# Reading an antibody interface, side chain by side chain

The target is an Ig-like domain-containing protein from Nonomuraea, and the sequence here may be just one domain of it.

Target sequence: MVGWCIAVLGAAMLAAPSTQAAGGYICVTGEFSQGRVSAENCAGNGLRDVTVIIWYGDAGTYTCRNATFYPLASHLEATGCAV

The site combines a strand surface, including I26, V28, T29 and I53, with loops that carry N41 and the aromatic pair W55 and Y56. The binder is an antibody Fv.

Starting heavy (VH) and light (VL) chains: VH: QVQLPESGPRLVKPSETLSLTCSVSGESVSSGNNWWTWIRQHPGKGLEWIGNIYRGGKTNYSPSLKTRLTISIDTSKNQFYLRLNSATAADTAVYYCARDHFDKSAVSLTKIGFDVWGQGTTVTVSS VL: DIVMTQSPLSLPVTPGEPASISCRSSQSLLMSFGVTPLDWYLQKPGQSPQLLIYLVSNRASGVPDRFSGSGSGTYFTLKISRVEAEDVGVYYCMQSSHFPPTFGQGTKVEIK

A model of the two together, with the target as the first chain:
Amino acid sequence: MVGWCIAVLGAAMLAAPSTQAAGGYICVTGEFSQGRVSAENCAGNGLRDVTVIIWYGDAGTYTCRNATFYPLASHLEATGCAV
Amino acid sequence: QVQLPESGPRLVKPSETLSLTCSVSGESVSSGNNWWTWIRQHPGKGLEWIGNIYRGGKTNYSPSLKTRLTISIDTSKNQFYLRLNSATAADTAVYYCARDHFDKSAVSLTKIGFDVWGQGTTVTVSS
Amino acid sequence: DIVMTQSPLSLPVTPGEPASISCRSSQSLLMSFGVTPLDWYLQKPGQSPQLLIYLVSNRASGVPDRFSGSGSGTYFTLKISRVEAEDVGVYYCMQSSHFPPTFGQGTKVEIK
Repeated sequence: MVGWCIAVLGAAMLAAPSTQAAGGYICVTGEFSQGRVSAENCAGNGLRDVTVIIWYGDAGTYTCRNATFYPLASHLEATGCAV
Repeated sequence: QVQLPESGPRLVKPSETLSLTCSVSGESVSSGNNWWTWIRQHPGKGLEWIGNIYRGGKTNYSPSLKTRLTISIDTSKNQFYLRLNSATAADTAVYYCARDHFDKSAVSLTKIGFDVWGQGTTVTVSS
Repeated sequence: DIVMTQSPLSLPVTPGEPASISCRSSQSLLMSFGVTPLDWYLQKPGQSPQLLIYLVSNRASGVPDRFSGSGSGTYFTLKISRVEAEDVGVYYCMQSSHFPPTFGQGTKVEIK
């Protein structure tokens, strides 16, 4: 396991809420239901094992196994999500 | 440049519906970077957040007002609206609309807050 | 709802002197992703509120650098290094970490 990278990146992600650089998204609004996140006006990147932060709606921080980002709409669909 | 004038009746009778309009200019209400917000200020008191609306019609309502409150948006008129049913004297206030703004890039999102306000409109609920 | 408590409620000042306003929240405002949406607004006489400070310490566009914000957790401070006559009005802190957003009761700053 890349525990060194996870520990350092984990501290960096917590200390620098710009999760956009660490395989994640931060979104203006979104909804969480049945392990899925549907979010709008997101910044970030990543396809697998991403952190998704939602400001409004179902606000919070989610960990998702898979993510599909639609850049023209700035829309995110993520699955395998847990709080 | 962005302006948010409020309009609507200044006097409302008890039990009637308080209805206000926020007319947005200089920016589209369909912007994904903003929530469109109603805030009120009771005479001689502080500010109270009422609720907001996002493009596409999603809303959040203050729990204290939720049962009486409807906020709606009309993209063709570039306006959003407040309806507060069953008005009482406690609803007498100056009502503001405000933009809850986010600064977004491809890789970052920062919540700025209420960076543009309307001029406010006074509504009196009195028999 | 999160209670925001400001102190003092009235602050008479002499131009050129520093001023300080505190704001306490009934719960921590730190969010799970490391930001604290604690804002300061100024309402000048006869005007709508205007944003001064967002996210604890960031000055909004056009706000002079004599205004500064600081704090964390449950305690926050707005400072004016040298008060000017145009700084009079009511100052409000506001949190948006917890739903619904809530404001402090206001601090009236006036020239004595």

Numbering runs sequentially along each chain. Binder residues are marked heavy or light, and unmarked residues belong to the target. A script picks the replacements, and each variant is compared with the parent sequence, the best design up to that point. Every structure and binding effect here is a computed estimate, and none has been measured.

## Around W55 and Y56

Problem: Does the heavy K111L variant hold on to the target more tightly?

Solution: Seemingly not; its predicted grip loosens. Heavy K111, in CDR-H3, lies against both W55 and Y56, while leucine reaches only W55. The binder shifts, making new contacts through CDR-H2 but giving up others in CDR-H3. Lysine's long hydrocarbon stem may be what lets it span both rings.

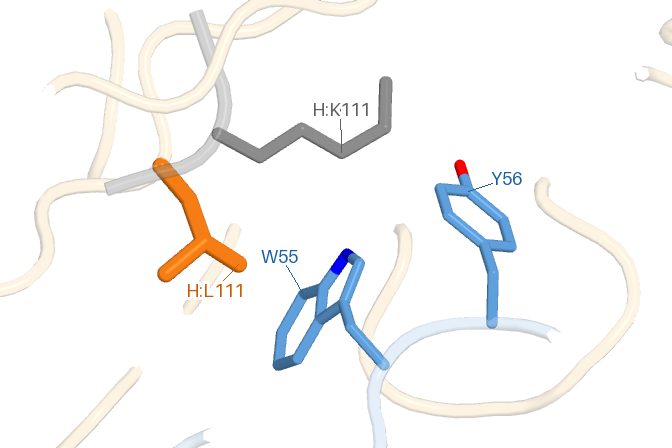
Heavy K111L beside W55 and Y56, with the old side chain in gray, the new one in orange and target residues in blue. Here and below, any dashes link polar atoms that lie close in one sampled model; only those that persist from model to model count as bonds in the text.

Problem: True or false: with light F33I, the binder no longer binds as well as the parent sequence.

Solution: True, it is predicted to bind less well. Light F33, in CDR-L1, rests on I53 and W55. Isoleucine keeps only I53, and in the shifted pose heavy L109 also leaves W55. A compact branched group probably cannot cover as much surface as the flat ring.

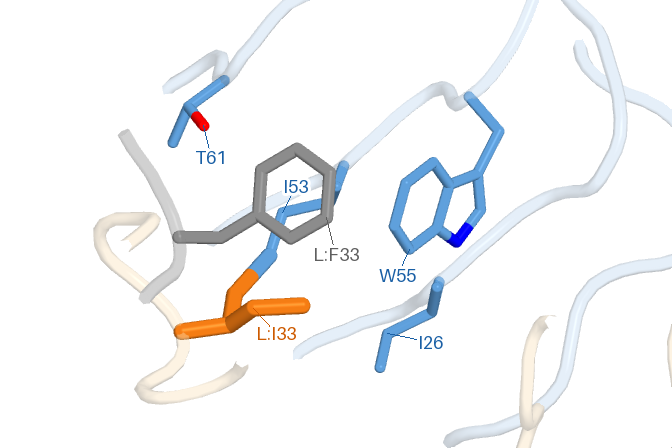
Light F33I with I26, I53, W55 and T61.

## CDR-H2 and the strand surface

Problem: Can you tell whether heavy G56S damages the interface?

Solution: No, it likely benefits predicted binding. Neither residue makes a lasting target contact at this CDR-H2 position, so the effect seems indirect; serine may restrict a loop that glycine leaves flexible. As the binder repositions, heavy W35 forms a hydrogen bond to the V28 backbone, and heavy N52 and N60 settle against Y56. CDR-H3 gives up contacts with A43, G44 and W55. Heavy G56S joins the parent sequence.

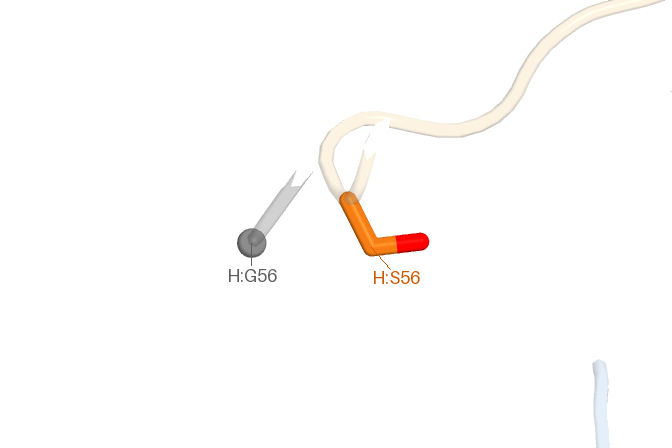
Heavy G56S, with no target residue near enough to be drawn.

Problem: Does combining heavy Y54F with light F33G help or hurt?

Solution: It hurts predicted binding badly. Heavy Y54, in CDR-H2, covers V28 and T29 and hydrogen-bonds to N41; phenylalanine lacks the hydroxyl and only leans on N41. Light F33 now spans G24, I26, T51 and I53 in the parent sequence, and glycine abandons that whole patch. The pose moves, and heavy G32 and W35 lose hydrogen bonds. Either replacement could be responsible.

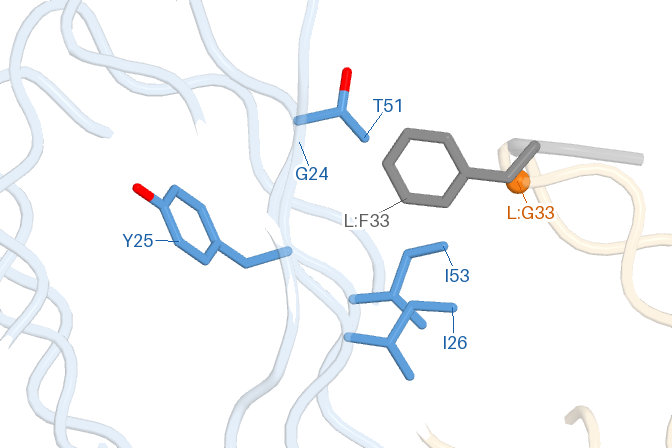
Light F33G with G24, Y25, I26, T51 and I53.

Problem: With heavy S105V and light F33L, would the binder hold the target more firmly?

Solution: No, less firmly, by prediction. Heavy S105, in CDR-H3, grazes A43, whereas valine makes no consistent contact, and the adjacent heavy K104 leaves N41. Light L33 touches the same residues as phenylalanine, though perhaps less snugly. This pairing cannot separate the two effects.

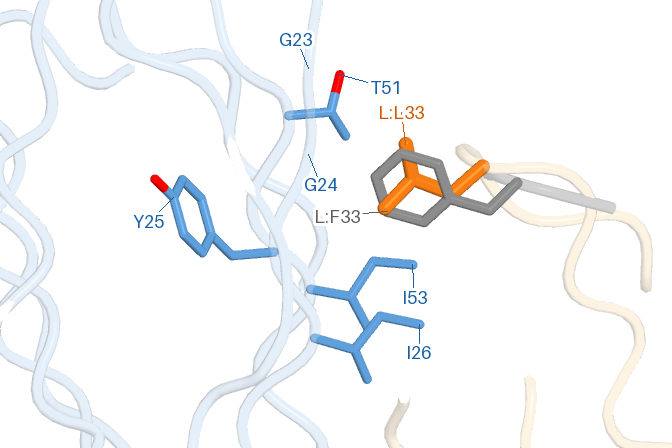
Light F33L with G23, G24, Y25, I26, T51 and I53.

Problem: Judge the variant with light M31T and light F99L: does binding drop?

Solution: Yes, predicted binding drops. Light M31, in CDR-L1, lies across I53 and W55, which the shorter, more polar threonine no longer reaches. In CDR-L3, light L99 finds Y56 where phenylalanine has no regular partner. Some hydrogen bonds appear elsewhere, but heavy W35 loses its bond to V28, and heavy N52 and N60 leave Y56. Losing methionine's nonpolar cover is a plausible cost, though it is not tested alone.

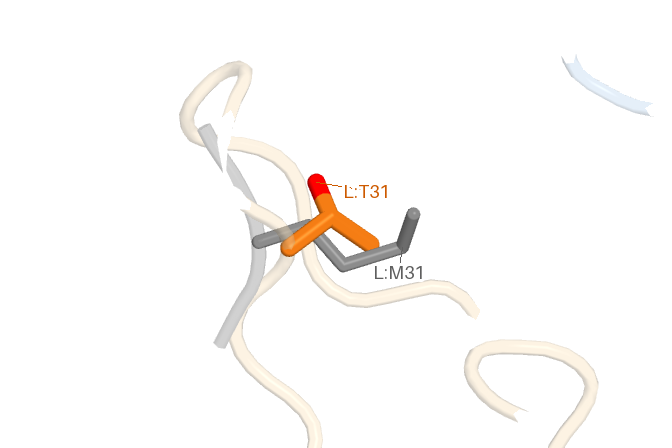
Light M31T, with the old binder overlaid on the new pose and no target residue near enough to be drawn.

## N41, A43 and the neighboring strands

Problem: Does the heavy Y54K variant grip the target more tightly?

Solution: Seemingly not; its predicted grip loosens sharply. Lysine still hydrogen-bonds to N41 but gives up tyrosine's packing on V28 and T29. The bonds from heavy G32 to N41 and heavy W35 to V28 also disappear. A polar tip alone appears insufficient, perhaps because the ring also braces its neighbors.

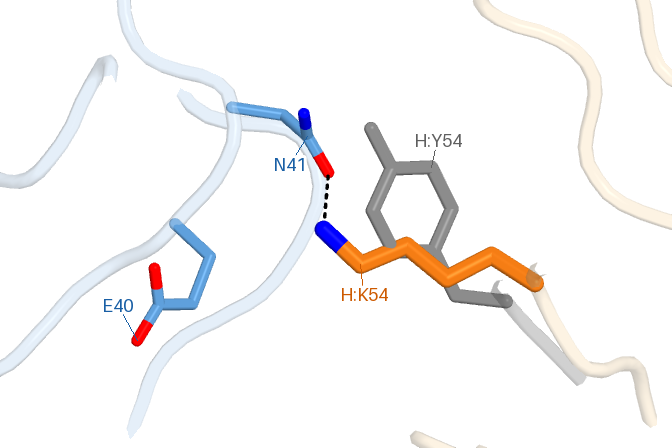
Heavy Y54K with E40 and N41, the old binder overlaid on the new pose.

Problem: True or false: with heavy S105T, the binder falls short of the parent sequence.

Solution: True, it is predicted to bind far less well. Serine and threonine both just brush A43, so the local contacts do not explain so large a loss. The binder does shift, and heavy W35 loses its hydrogen bond to V28. Threonine branches next to the backbone, like the valine tried here earlier, and that might disturb the loop.

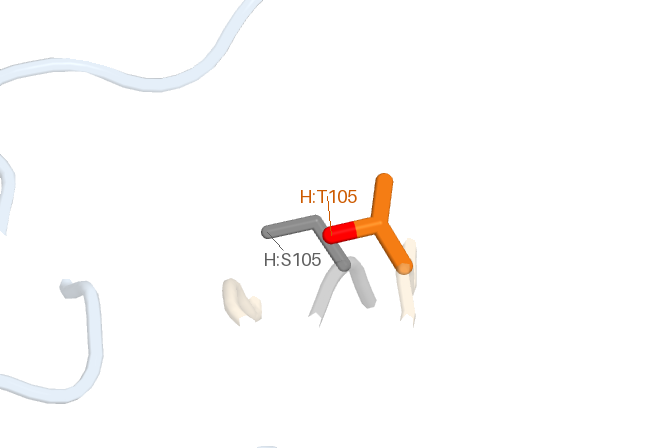
Heavy S105T, with no target residue near enough to be drawn.

Problem: Can you tell whether heavy Y54M with heavy L109I damages the interface?

Solution: Yes, predicted binding likely suffers greatly. Methionine only skims T29 and N41, providing neither tyrosine's broad face nor its hydrogen bond. Heavy L109, in CDR-H3, sits on I26, C27 and V28; isoleucine trades C27 for C42 and A43. Heavy G32 and W35 again lose their hydrogen bonds. That resembles the earlier heavy Y54 variants, but isoleucine may share the blame.

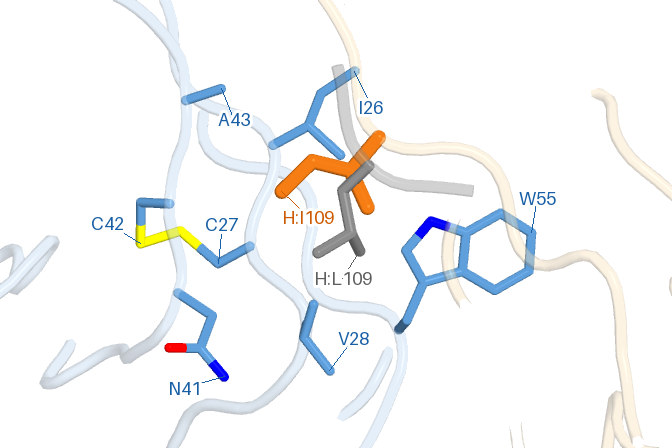
Heavy L109I with I26, C27, V28, N41, C42, A43 and W55.

Problem: Does light F33L on its own help or hurt?

Solution: It hurts predicted binding a great deal. Leucine keeps I26 and I53 and picks up Q20, but lets go of G24 and T51. Being nonpolar is apparently not enough, and the ring's breadth may matter. The contacts do not settle why this loss exceeds the one seen alongside heavy S105V.

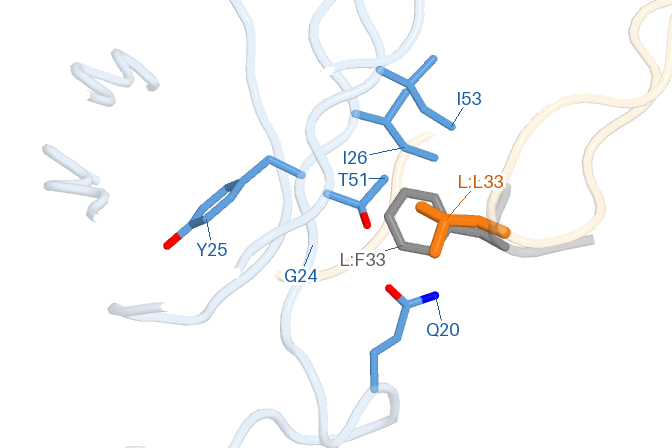
Light F33L with Q20, G24, Y25, I26, T51 and I53.

Problem: With heavy L109G and heavy K111Y, would the binder hold the target more firmly?

Solution: No, it is predicted to hold far less firmly. No reliable bound arrangement emerges, so the new contacts are unknown. Glycine removes the side chain covering I26, C27 and V28, while tyrosine puts a bulky ring where lysine meets W55 and Y56. A cavity, crowding or a looser CDR-H3 could each contribute.

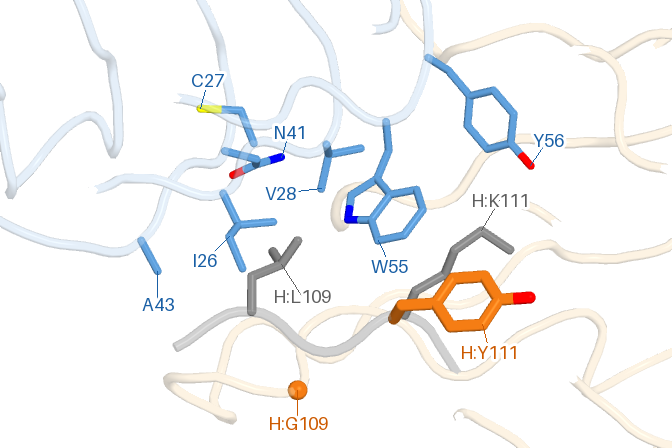
Heavy L109G and heavy K111Y overlaid on the earlier design's pose, with I26, C27, V28, N41, A43, W55 and Y56.

## The light chain loops and the Y56 region

Problem: Judge the variant with light S32A and light V35I: does binding drop?

Solution: No, predicted binding climbs. In CDR-L1, alanine keeps serine's contact with I53 while shedding a hydroxyl next to that nonpolar side chain. Isoleucine keeps valine's contact with W55 and extends to I26, and heavy W35 gains packing on V28. Both replacements plausibly suit this greasy patch, though neither can take sole credit. Both enter the parent sequence.

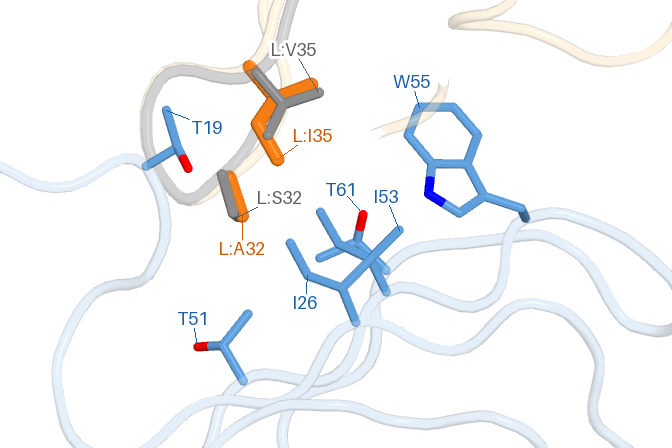
Light V35I and light S32A with T19, I26, T51, I53, W55 and T61.

Problem: Does the light F99L variant hold on to the target more tightly?

Solution: Seemingly yes, by prediction. Leucine nestles against Y56 and A59, where phenylalanine has no stable contact, perhaps because it fits the loop more easily than a rigid ring. Heavy W35 trades packing on V28 for G57, heavy K58 switches its salt bridge from E31 to D58, and heavy N52 leaves Y56. Light F99L is carried forward. Its gain here points to light M31T as the earlier liability, although the parent sequence has since changed.

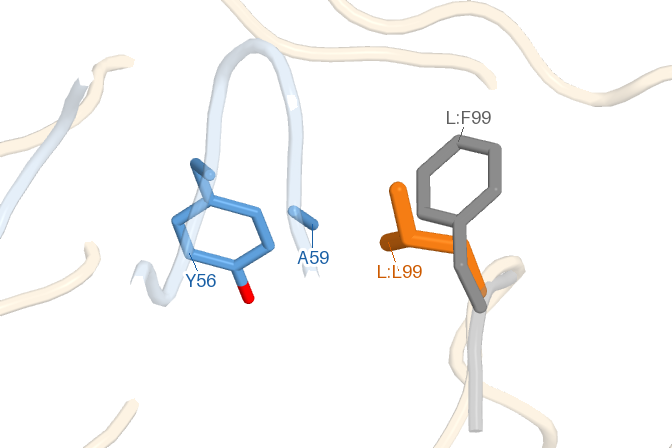
Light F99L with Y56 and A59, the old binder overlaid on the new pose.

Problem: True or false: with light F33N, the binder no longer matches the parent sequence.

Solution: True, it is predicted to bind less well. Light F33 now touches L9 as well as G24, I26, T51 and I53. Asparagine retains only I53, the pose shifts, and light A32 comes off I53. A small polar amide seems poorly suited to this broad, mostly nonpolar surface.

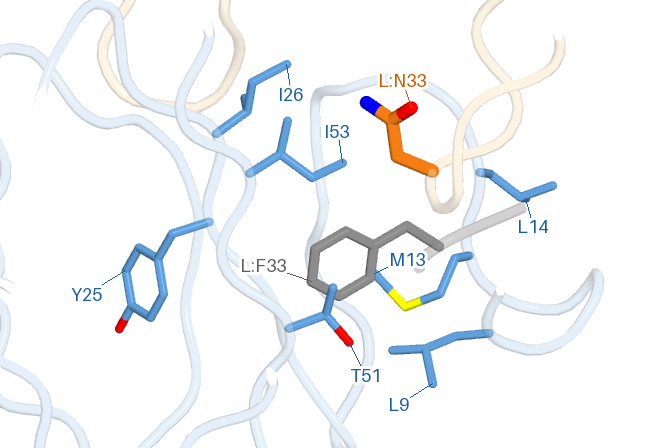
Light F33N with L9, M13, L14, Y25, I26, T51 and I53.

Problem: Can you tell whether light A32S with light L99F damages the interface?

Solution: Yes, predicted binding likely suffers. Both replacements restore starting residues. Serine only grazes T51, I53 and T61, where alanine sits against I53. Phenylalanine loses Y56 and A59, and the contacts from heavy W35 to G57 and heavy K58 to D58 vanish. This agrees with the benefit of light L99 but leaves alanine's own contribution unresolved.

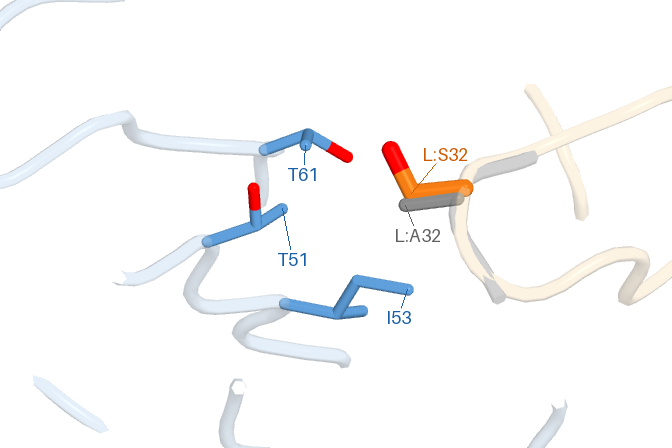
Light A32S with T51, I53 and T61.

Problem: Does heavy Y54R help or hurt?

Solution: It hurts predicted binding. Arginine preserves the N41 hydrogen bond and the T29 contact but misses V28. Heavy W35 loses its bond to the V28 backbone and its G57 contact, while heavy K58 returns to E31. Arginine's flat tip may imitate part of tyrosine without filling the same space.

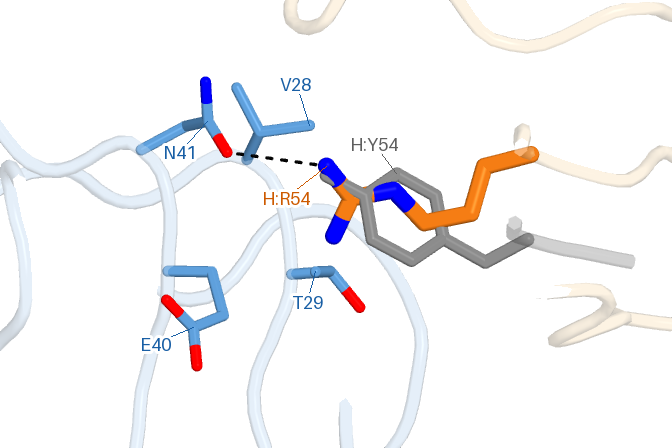
Heavy Y54R with V28, T29, E40 and N41.

## The whole interface

The best design carries heavy G56S with light S32A, V35I and F99L. It is predicted to bind far better than the starting antibody, and its modelled interface is confident.

Final sequences: VH: QVQLPESGPRLVKPSETLSLTCSVSGESVSSGNNWWTWIRQHPGKGLEWIGNIYRSGKTNYSPSLKTRLTISIDTSKNQFYLRLNSATAADTAVYYCARDHFDKSAVSLTKIGFDVWGQGTTVTVSS VL: DIVMTQSPLSLPVTPGEPASISCRSSQSLLMAFGITPLDWYLQKPGQSPQLLIYLVSNRASGVPDRFSGSGSGTYFTLKISRVEAEDVGVYYCMQSSHLPPTFGQGTKVEIK

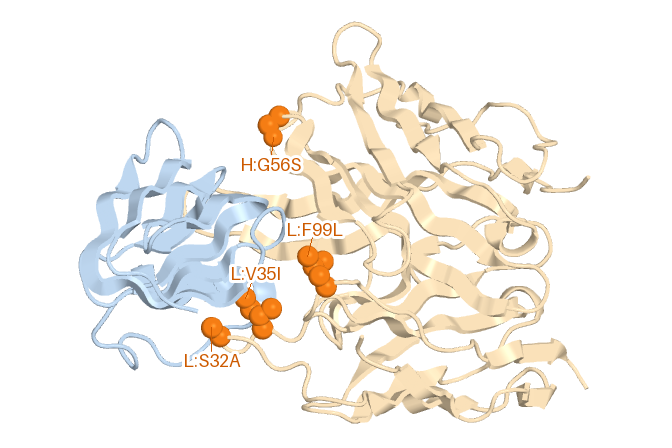
The final complex, with the target in pale blue, the binder in pale orange and side chains that differ from the start as orange spheres.

The predictions favor two aromatic anchors: heavy Y54, with a ring for V28 and T29 and a hydroxyl for N41, and light F33, spread over the patch around I26 and I53. Around W55 they favor long side chains at heavy K111 and, less certainly, light M31. Heavy L109 covers I26 through V28, though it is never tested alone. Heavy W35, D100 and F102 supply further packing and hydrogen bonds around V28 and Y56, but are never varied.

The computed gains come from modest adjustments: light A32 and I35 together against nonpolar surface, light L99 against Y56 and A59, and heavy S56 acting indirectly. The predictions argue against removing either anchor's ring, shortening heavy K111, or putting a branched residue at heavy S105, even though that position hardly meets the target.